# Designing a minibinder for a DUF503 domain-containing protein

The target is a DUF503 domain-containing protein from an Actinomycetota bacterium.

Target sequence: MIIAAIKVALHFDQSRSLKQKRSLLKSIIEKLKQRFNASVSEIEDQNLWQKATVGITYVSLTEFQAEKNAVLIRNFIEATGKALISRYEHEIIKIDV

Starting binder sequence: NPELARFSSAFIEMFIENARRQIAQLRAELARSTSPAERERLRREIEAFAQFLRLLLEERRRR

All structures here are computed rather than measured, so read every effect on binding as a prediction.

## Step 1

What does F7Y/A10E/F49L do to the starting binder?

Result: The variant is predicted to bind worse, and the starting design remains the current lead. In the binder's N-terminal loop, Y7 still touches target A5 and I93 but hydrogen-bonds to target E91 instead of packing against it. E10, in helix 1, sets a charge against the hydrophobic target I43. L49, in helix 2, keeps target M1 but loses V59. Either helix mutation could be costly, though their effects are not separated.

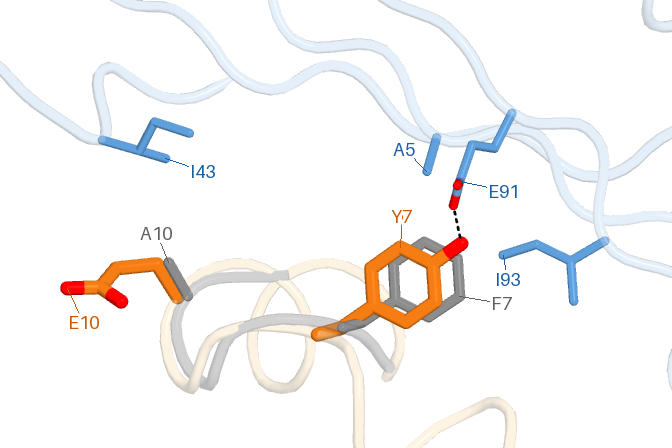
F7Y and A10E beside target A5, I43, E91 and I93, with old side chains gray, new ones orange and target residues blue. Here and below, any dashes link polar atoms that lie close in one sampled model; the description keeps to bonds found in a majority of the models.

## Step 2

How does Q22T, in helix 1, compare with the current lead?

Result: It scores below the lead and is dropped. Q22 only grazes target N37, and the shorter threonine has no stable partner. Binder F15 also loses its packing against target A5, so the cost may be indirect, arising from how the helix sits.

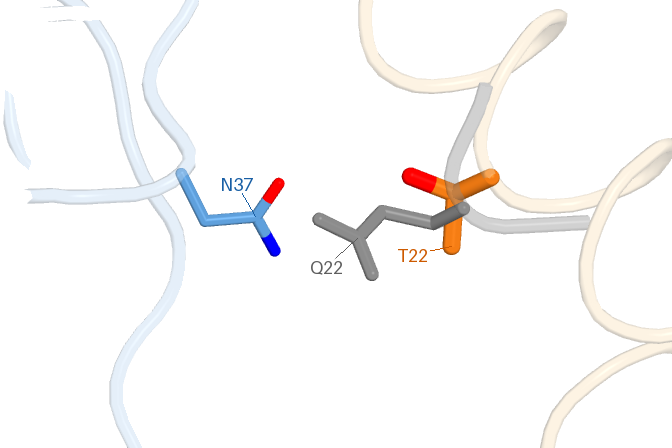
Q22T near target N37.

## Step 3

What happens with Q25A, a turn further along helix 1?

Result: Predicted binding is worse, so Q25 stays. The glutamine brushes N37 in a target loop, while alanine makes no lasting contact. Losing so faint a touch does not clearly explain the outcome.

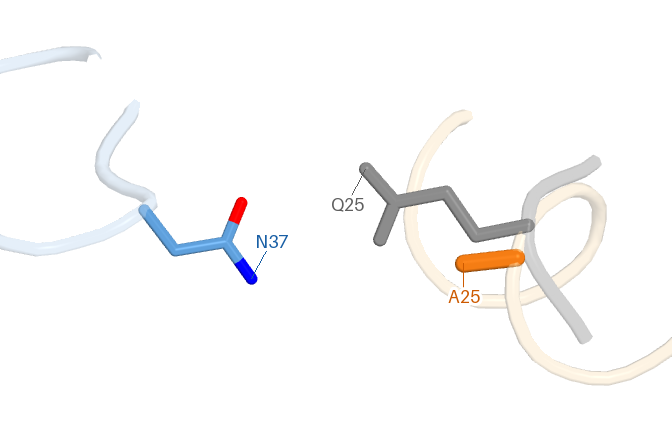
Q25A near target N37.

## Step 4

N18A/F52L puts a smaller side chain in each helix. How does it fare?

Result: The pair is predicted to bind far better and becomes the current lead. N18 gives up a hydrogen bond to target S39, and A18 packs against target Y58. L52 keeps the phenylalanine's contacts with target M1, I3 and I95 and adds V59. Elsewhere, binder M14 gains a backbone hydrogen bond to target T57, binder E17 meets target S39, and binder R21 approaches the like-charged target K33, while binder F7, A10 and F11 lose some packing. Smaller side chains may let the helices settle closer to the target's strands, but neither mutation can be credited alone.

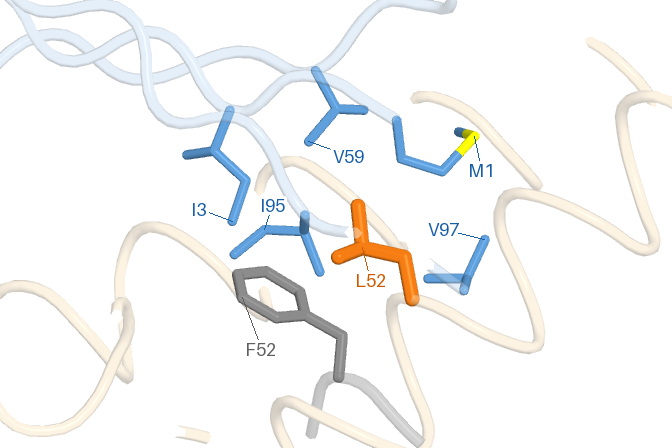
F52L among target M1, I3, V59, I95 and V97.

## Step 5

What is the effect of R21Q/L52Q/L55I, spread across both helices?

Result: This design scores far below the current lead and is set aside. R21 packs against target K33, N37 and A38 and hydrogen-bonds to the last two, whereas Q21 hardly reaches that region. Q52 keeps target I3 and I95 but loses M1 and V59, and position 55 switches from target V97 to I95. A polar amide in the hydrophobic patch around position 52 is a plausible cause, although the other mutations may contribute.

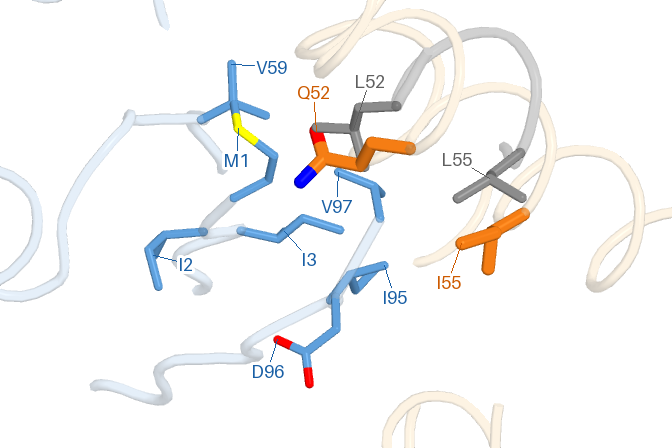
L52Q and L55I with target M1, I3, V59, I95 and V97.

## Step 6

How does the current lead respond to A18L/A19G/L56I?

Result: Predicted binding becomes far worse, and none of the three is kept. The binder shifts its pose, with L18 lying against target G55, I56 and T57 instead of Y58. G19 in helix 1 and I56 in helix 2 lose faint contacts with target V59 and I3, respectively. Leucine may be too bulky for the space alanine occupies, and glycine tends to destabilize helices.

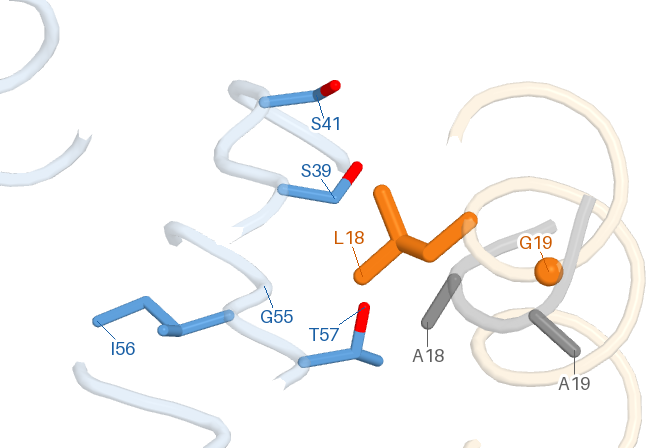
A18L and A19G near target S39, S41, G55, I56 and T57, with the old binder laid onto the new pose.

## Step 7

Where does R21N, in helix 1, rank against the current lead?

Result: The two score about level, and R21 stays. Asparagine retains the backbone hydrogen bond to target N37 but gives up the arginine's packing and its hydrogen bond to the backbone of target A38. It also removes a positive charge near target K33, so relief from repulsion may offset the lost contacts.

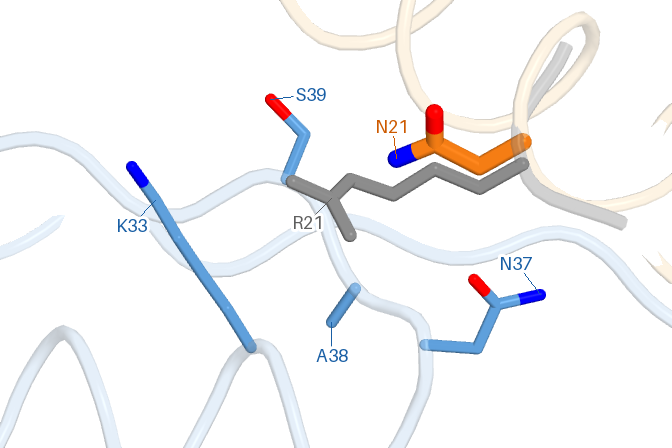
R21N beside target K33, N37, A38 and S39.

## Step 8

What does A18I do on its own?

Result: It is predicted to bind far worse, so A18 is retained. I18 packs against target A38 rather than Y58. Binder M14 loses its backbone hydrogen bond to target T57, and binder E3 and L4 lose target I95, although binder A10 and F11 gain packing. Together with steps 4 and 6, this suggests that position 18 must be small for helix 1 to lie close to the sheet.

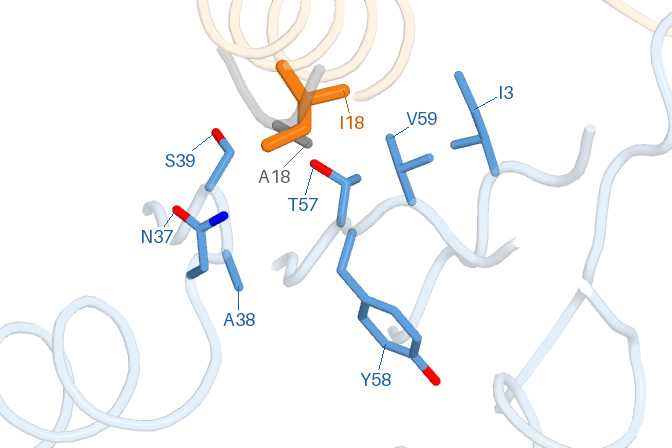
A18I with target A38, S39, T57, Y58 and their neighbors.

## Step 9

Both mutations in M14H/R21T fall in helix 1. What follows?

Result: The variant scores far below the current lead and is discarded. M14 spans target S39, V40, S41, G55 and T57, whereas H14 hydrogen-bonds to target S41 and touches I43. T21 has no steady partner, and the binder moves to a different pose. Since position 21 tolerates asparagine, suspicion falls mainly on the exchange of a flexible, nonpolar methionine for a polar ring, though threonine also loses the backbone bond that asparagine keeps.

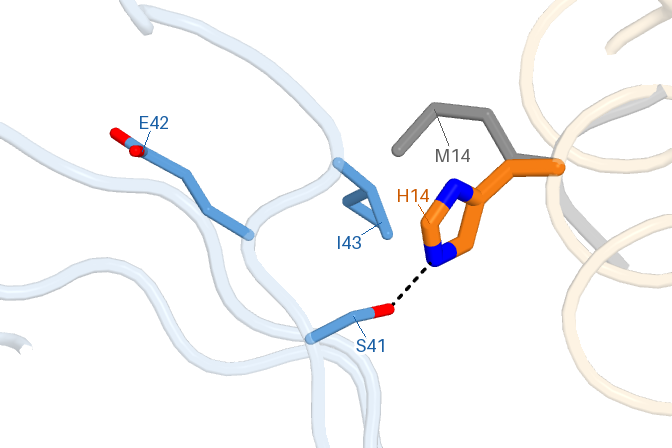
M14H near target S41, E42 and I43, with the old binder superposed on the new pose.

## Step 10

How does F15L/E17M/E45D fare?

Result: The model has it binding far worse, and the lead is unchanged. In helix 1, L15 still touches target I3 and T57, while M17 only skims target S39, where E17 packs. In helix 2, D45 keeps target L61. Further away, the salt bridge from binder R6 to target E91 disappears, as does packing between binder M14 and target G55. The modest local changes do not single out a cause.

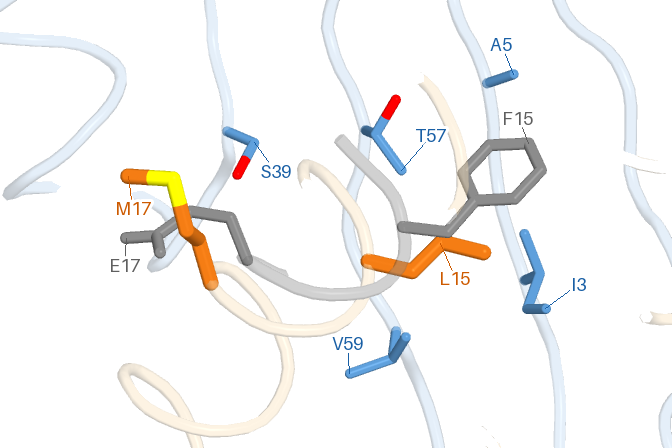
F15L and E17M beside target I3, A5, S39, T57 and V59.

## Step 11

F15L/F49W shrinks one phenylalanine and enlarges another. What is the outcome?

Result: The pair scores far below the current lead and is not kept. L15 again holds target I3 and T57. W49 keeps target M1 and V59 but loses S60 and L61, and binder M14 loses its backbone hydrogen bond to target T57. F15L is shared with step 10, hinting that the phenyl ring fills this site better, but it is never tested alone.

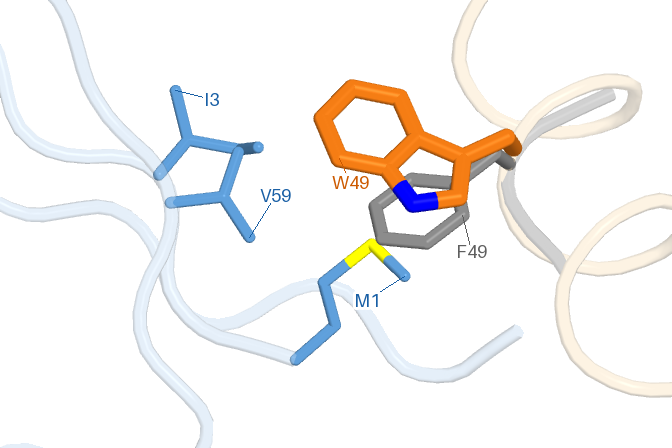
F49W near target M1, I3 and V59, with the old binder laid onto the new pose.

## Step 12

What comes of E17D, which shortens an acidic side chain in helix 1?

Result: This variant is predicted to bind better and becomes the current lead. D17 keeps the packing against target S39 and adds a hydrogen bond to it, although binder Q22 loses one to target N37. The shorter side chain may place its carboxylate more suitably for the serine.

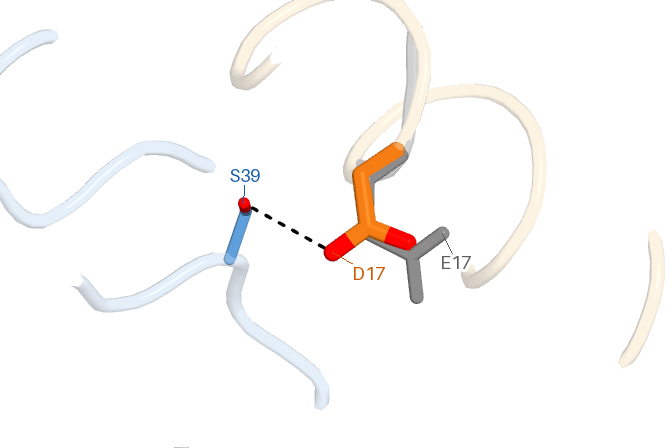
E17D beside target S39.

## Step 13

What does the same shortening do in helix 2, as E45D?

Result: Predicted binding is essentially unchanged, and the lead keeps E45. Both side chains rest against L61 in a target loop, a contact that seems indifferent to their length.

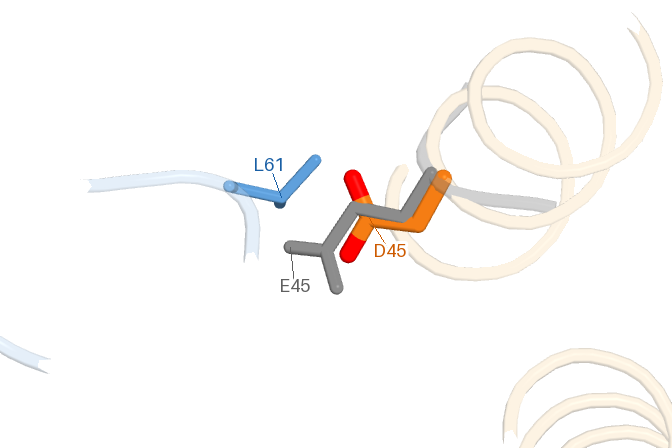
E45D beside target L61.

## Step 14

How does N1Y/F7Y, in the N-terminal loop, compare?

Result: It scores on a par with the current lead and is not adopted. Where N1 scarcely reaches target I95, Y1 packs against it and hydrogen-bonds to the backbone of target D96. Y7 keeps target I93 and adds a hydrogen bond to E91, but binder L4 loses target I95. Hydrogen bonds from a loop may add little because they compete with water.

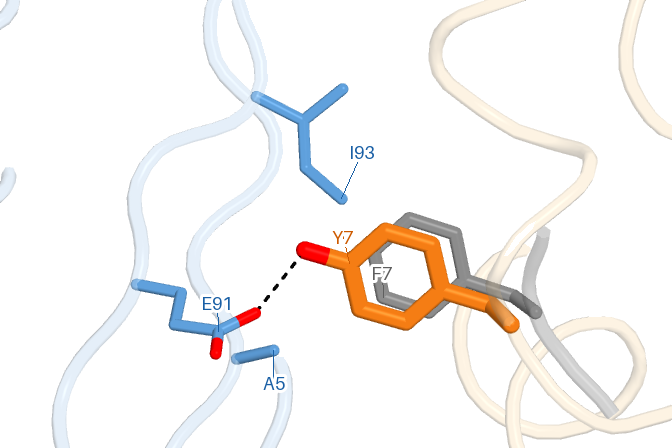
F7Y with target A5, E91 and I93.

## Step 15

What happens when A10L/Q22T/E45D is introduced?

Result: The combination scores above the current lead and replaces it. A10 has no stable contact in the previous lead, whereas L10 reaches target I43. T22 and D45 keep their predecessors' contacts with target V59 and L61. Binder F7, F15 and L55 gain packing, while binder A18 and R21 lose some contacts. The hydrophobic pairing at position 10 is an appealing explanation, since E45D alone is neutral and Q22T alone scores below the starting design, but no variant isolates A10L.

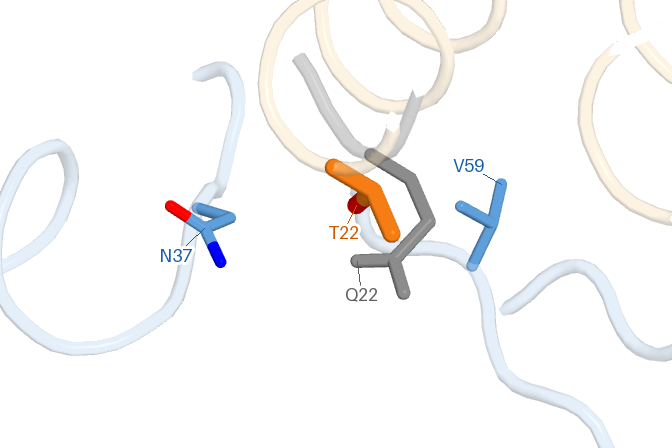
Q22T near target N37 and V59.

## Step 16

D17E restores the original glutamate. What is its effect now?

Result: The two designs score about the same, and D17 stays. In this background, glutamate also hydrogen-bonds to target S39 while packing against it. Read alongside step 12, this suggests that the bond matters more than which acid supplies it.

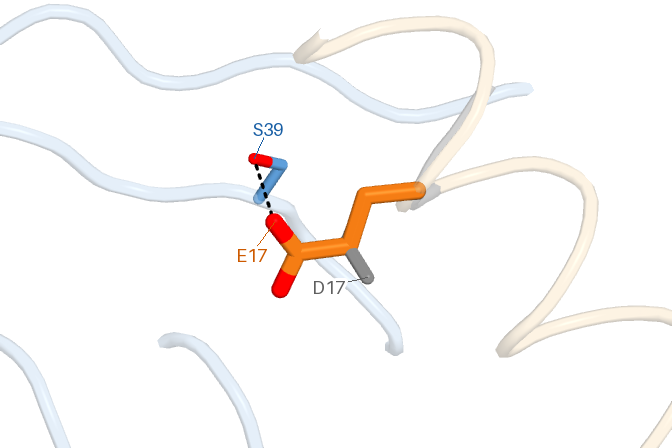
D17E beside target S39.

## Step 17

What does L4F do in the N-terminal loop?

Result: There is no clear change in predicted binding, so L4 remains. F4 keeps target I95 and adds I3. Binder R6 gains target I93, while binder Q51 loses target V97. This position appears to accept either hydrophobic side chain.

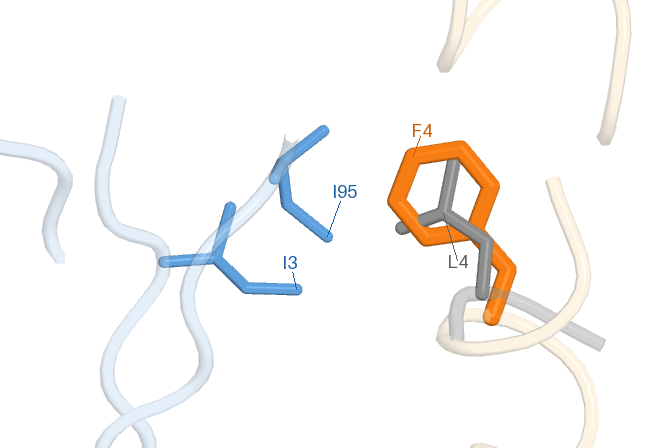
L4F with target I3 and I95.

## Step 18

How does R21D/T22M/Q25Y, in the later turns of helix 1, fare?

Result: It is predicted to bind worse than the current lead and is dropped. D21 only brushes target N37 and A38, losing the arginine's packing and hydrogen bond, and forms no salt bridge with target K33. M22 and Y25 keep target V59 and N37, respectively. Binder D17 loses its hold on target S39, perhaps because a second acid one turn away repels it.

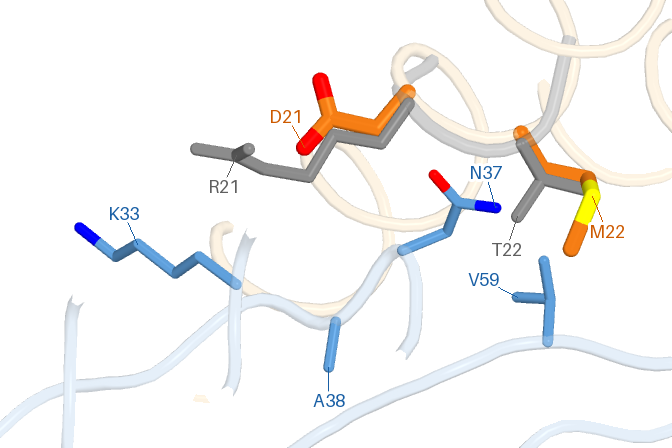
R21D and T22M near target K33, N37, A38 and V59.

## Step 19

What follows from F15Y/A18M, in helix 1?

Result: The variant scores far below the current lead and is rejected. In the lead, F15 lies against target I3, A4, A5 and T57, and A18 against target Y58. The variant cannot be placed reliably on the target, so its contacts are unknown. Crowding at position 18 would fit steps 6 and 8, and burying a hydroxyl at position 15 could add a penalty.

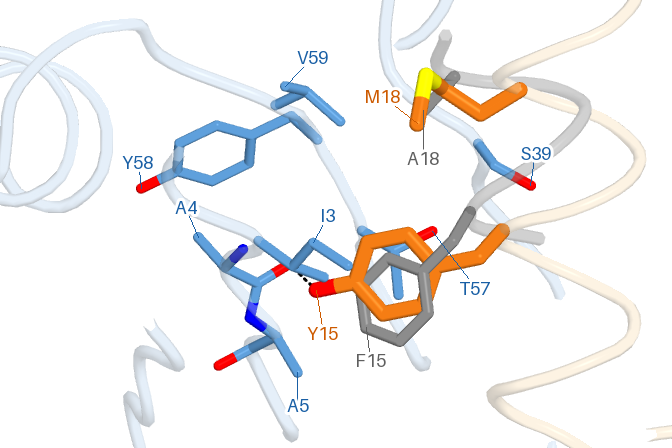
F15Y and A18M with target I3, A4, A5, T57, Y58 and their neighbors.

## The final design

The best design is the lead from step 15, carrying A10L/E17D/N18A/Q22T/E45D/F52L. It is predicted to bind far better than the starting design, and its interface is modeled with confidence.

Final binder sequence: NPELARFSSLFIEMFIDAARRTIAQLRAELARSTSPAERERLRRDIEAFAQLLRLLLEERRRR

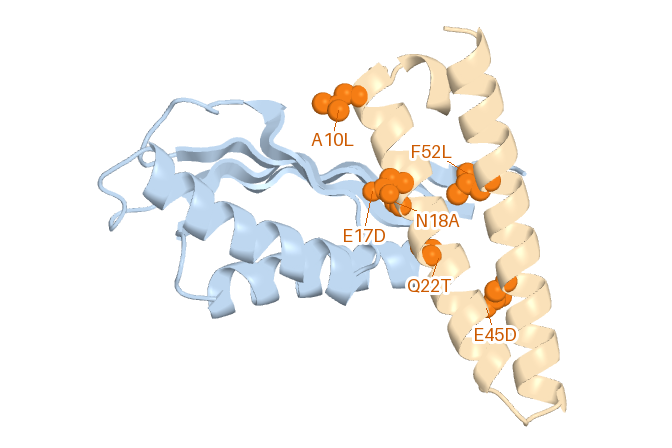
The whole final complex, with the target pale blue, the binder pale orange and side chains that differ from the start as orange spheres.

## What this target wants from a binder

The predictions favor a largely hydrophobic face fitted closely to the target's strands. On helix 1, binder F11 and F15 cover the area around target A5 and T57, flexible M14 bridges the strands bearing target S39 and T57, and L10 reaches target I43. Position 18 does best as alanine among the residues tried. On helix 2, the favored pair is phenylalanine at 49, against target M1 and V59 to L61, and leucine at 52, against target M1, I3, V59, I95 and V97.

Around this core, the models favor an acid at binder position 17 that hydrogen-bonds to target S39, and they retain the salt bridge from binder R6 to target E91. Binder positions 1, 4, 7 and 45 allow some variation, and position 21 accepts arginine or asparagine.

The clearest thing to avoid is bulk at position 18. Designs with a polar residue at 14 or 52, an acid at 10 or 21, glycine at 19, or a replacement for F15 or F49 are also predicted to bind worse, though that evidence comes only from combined mutations.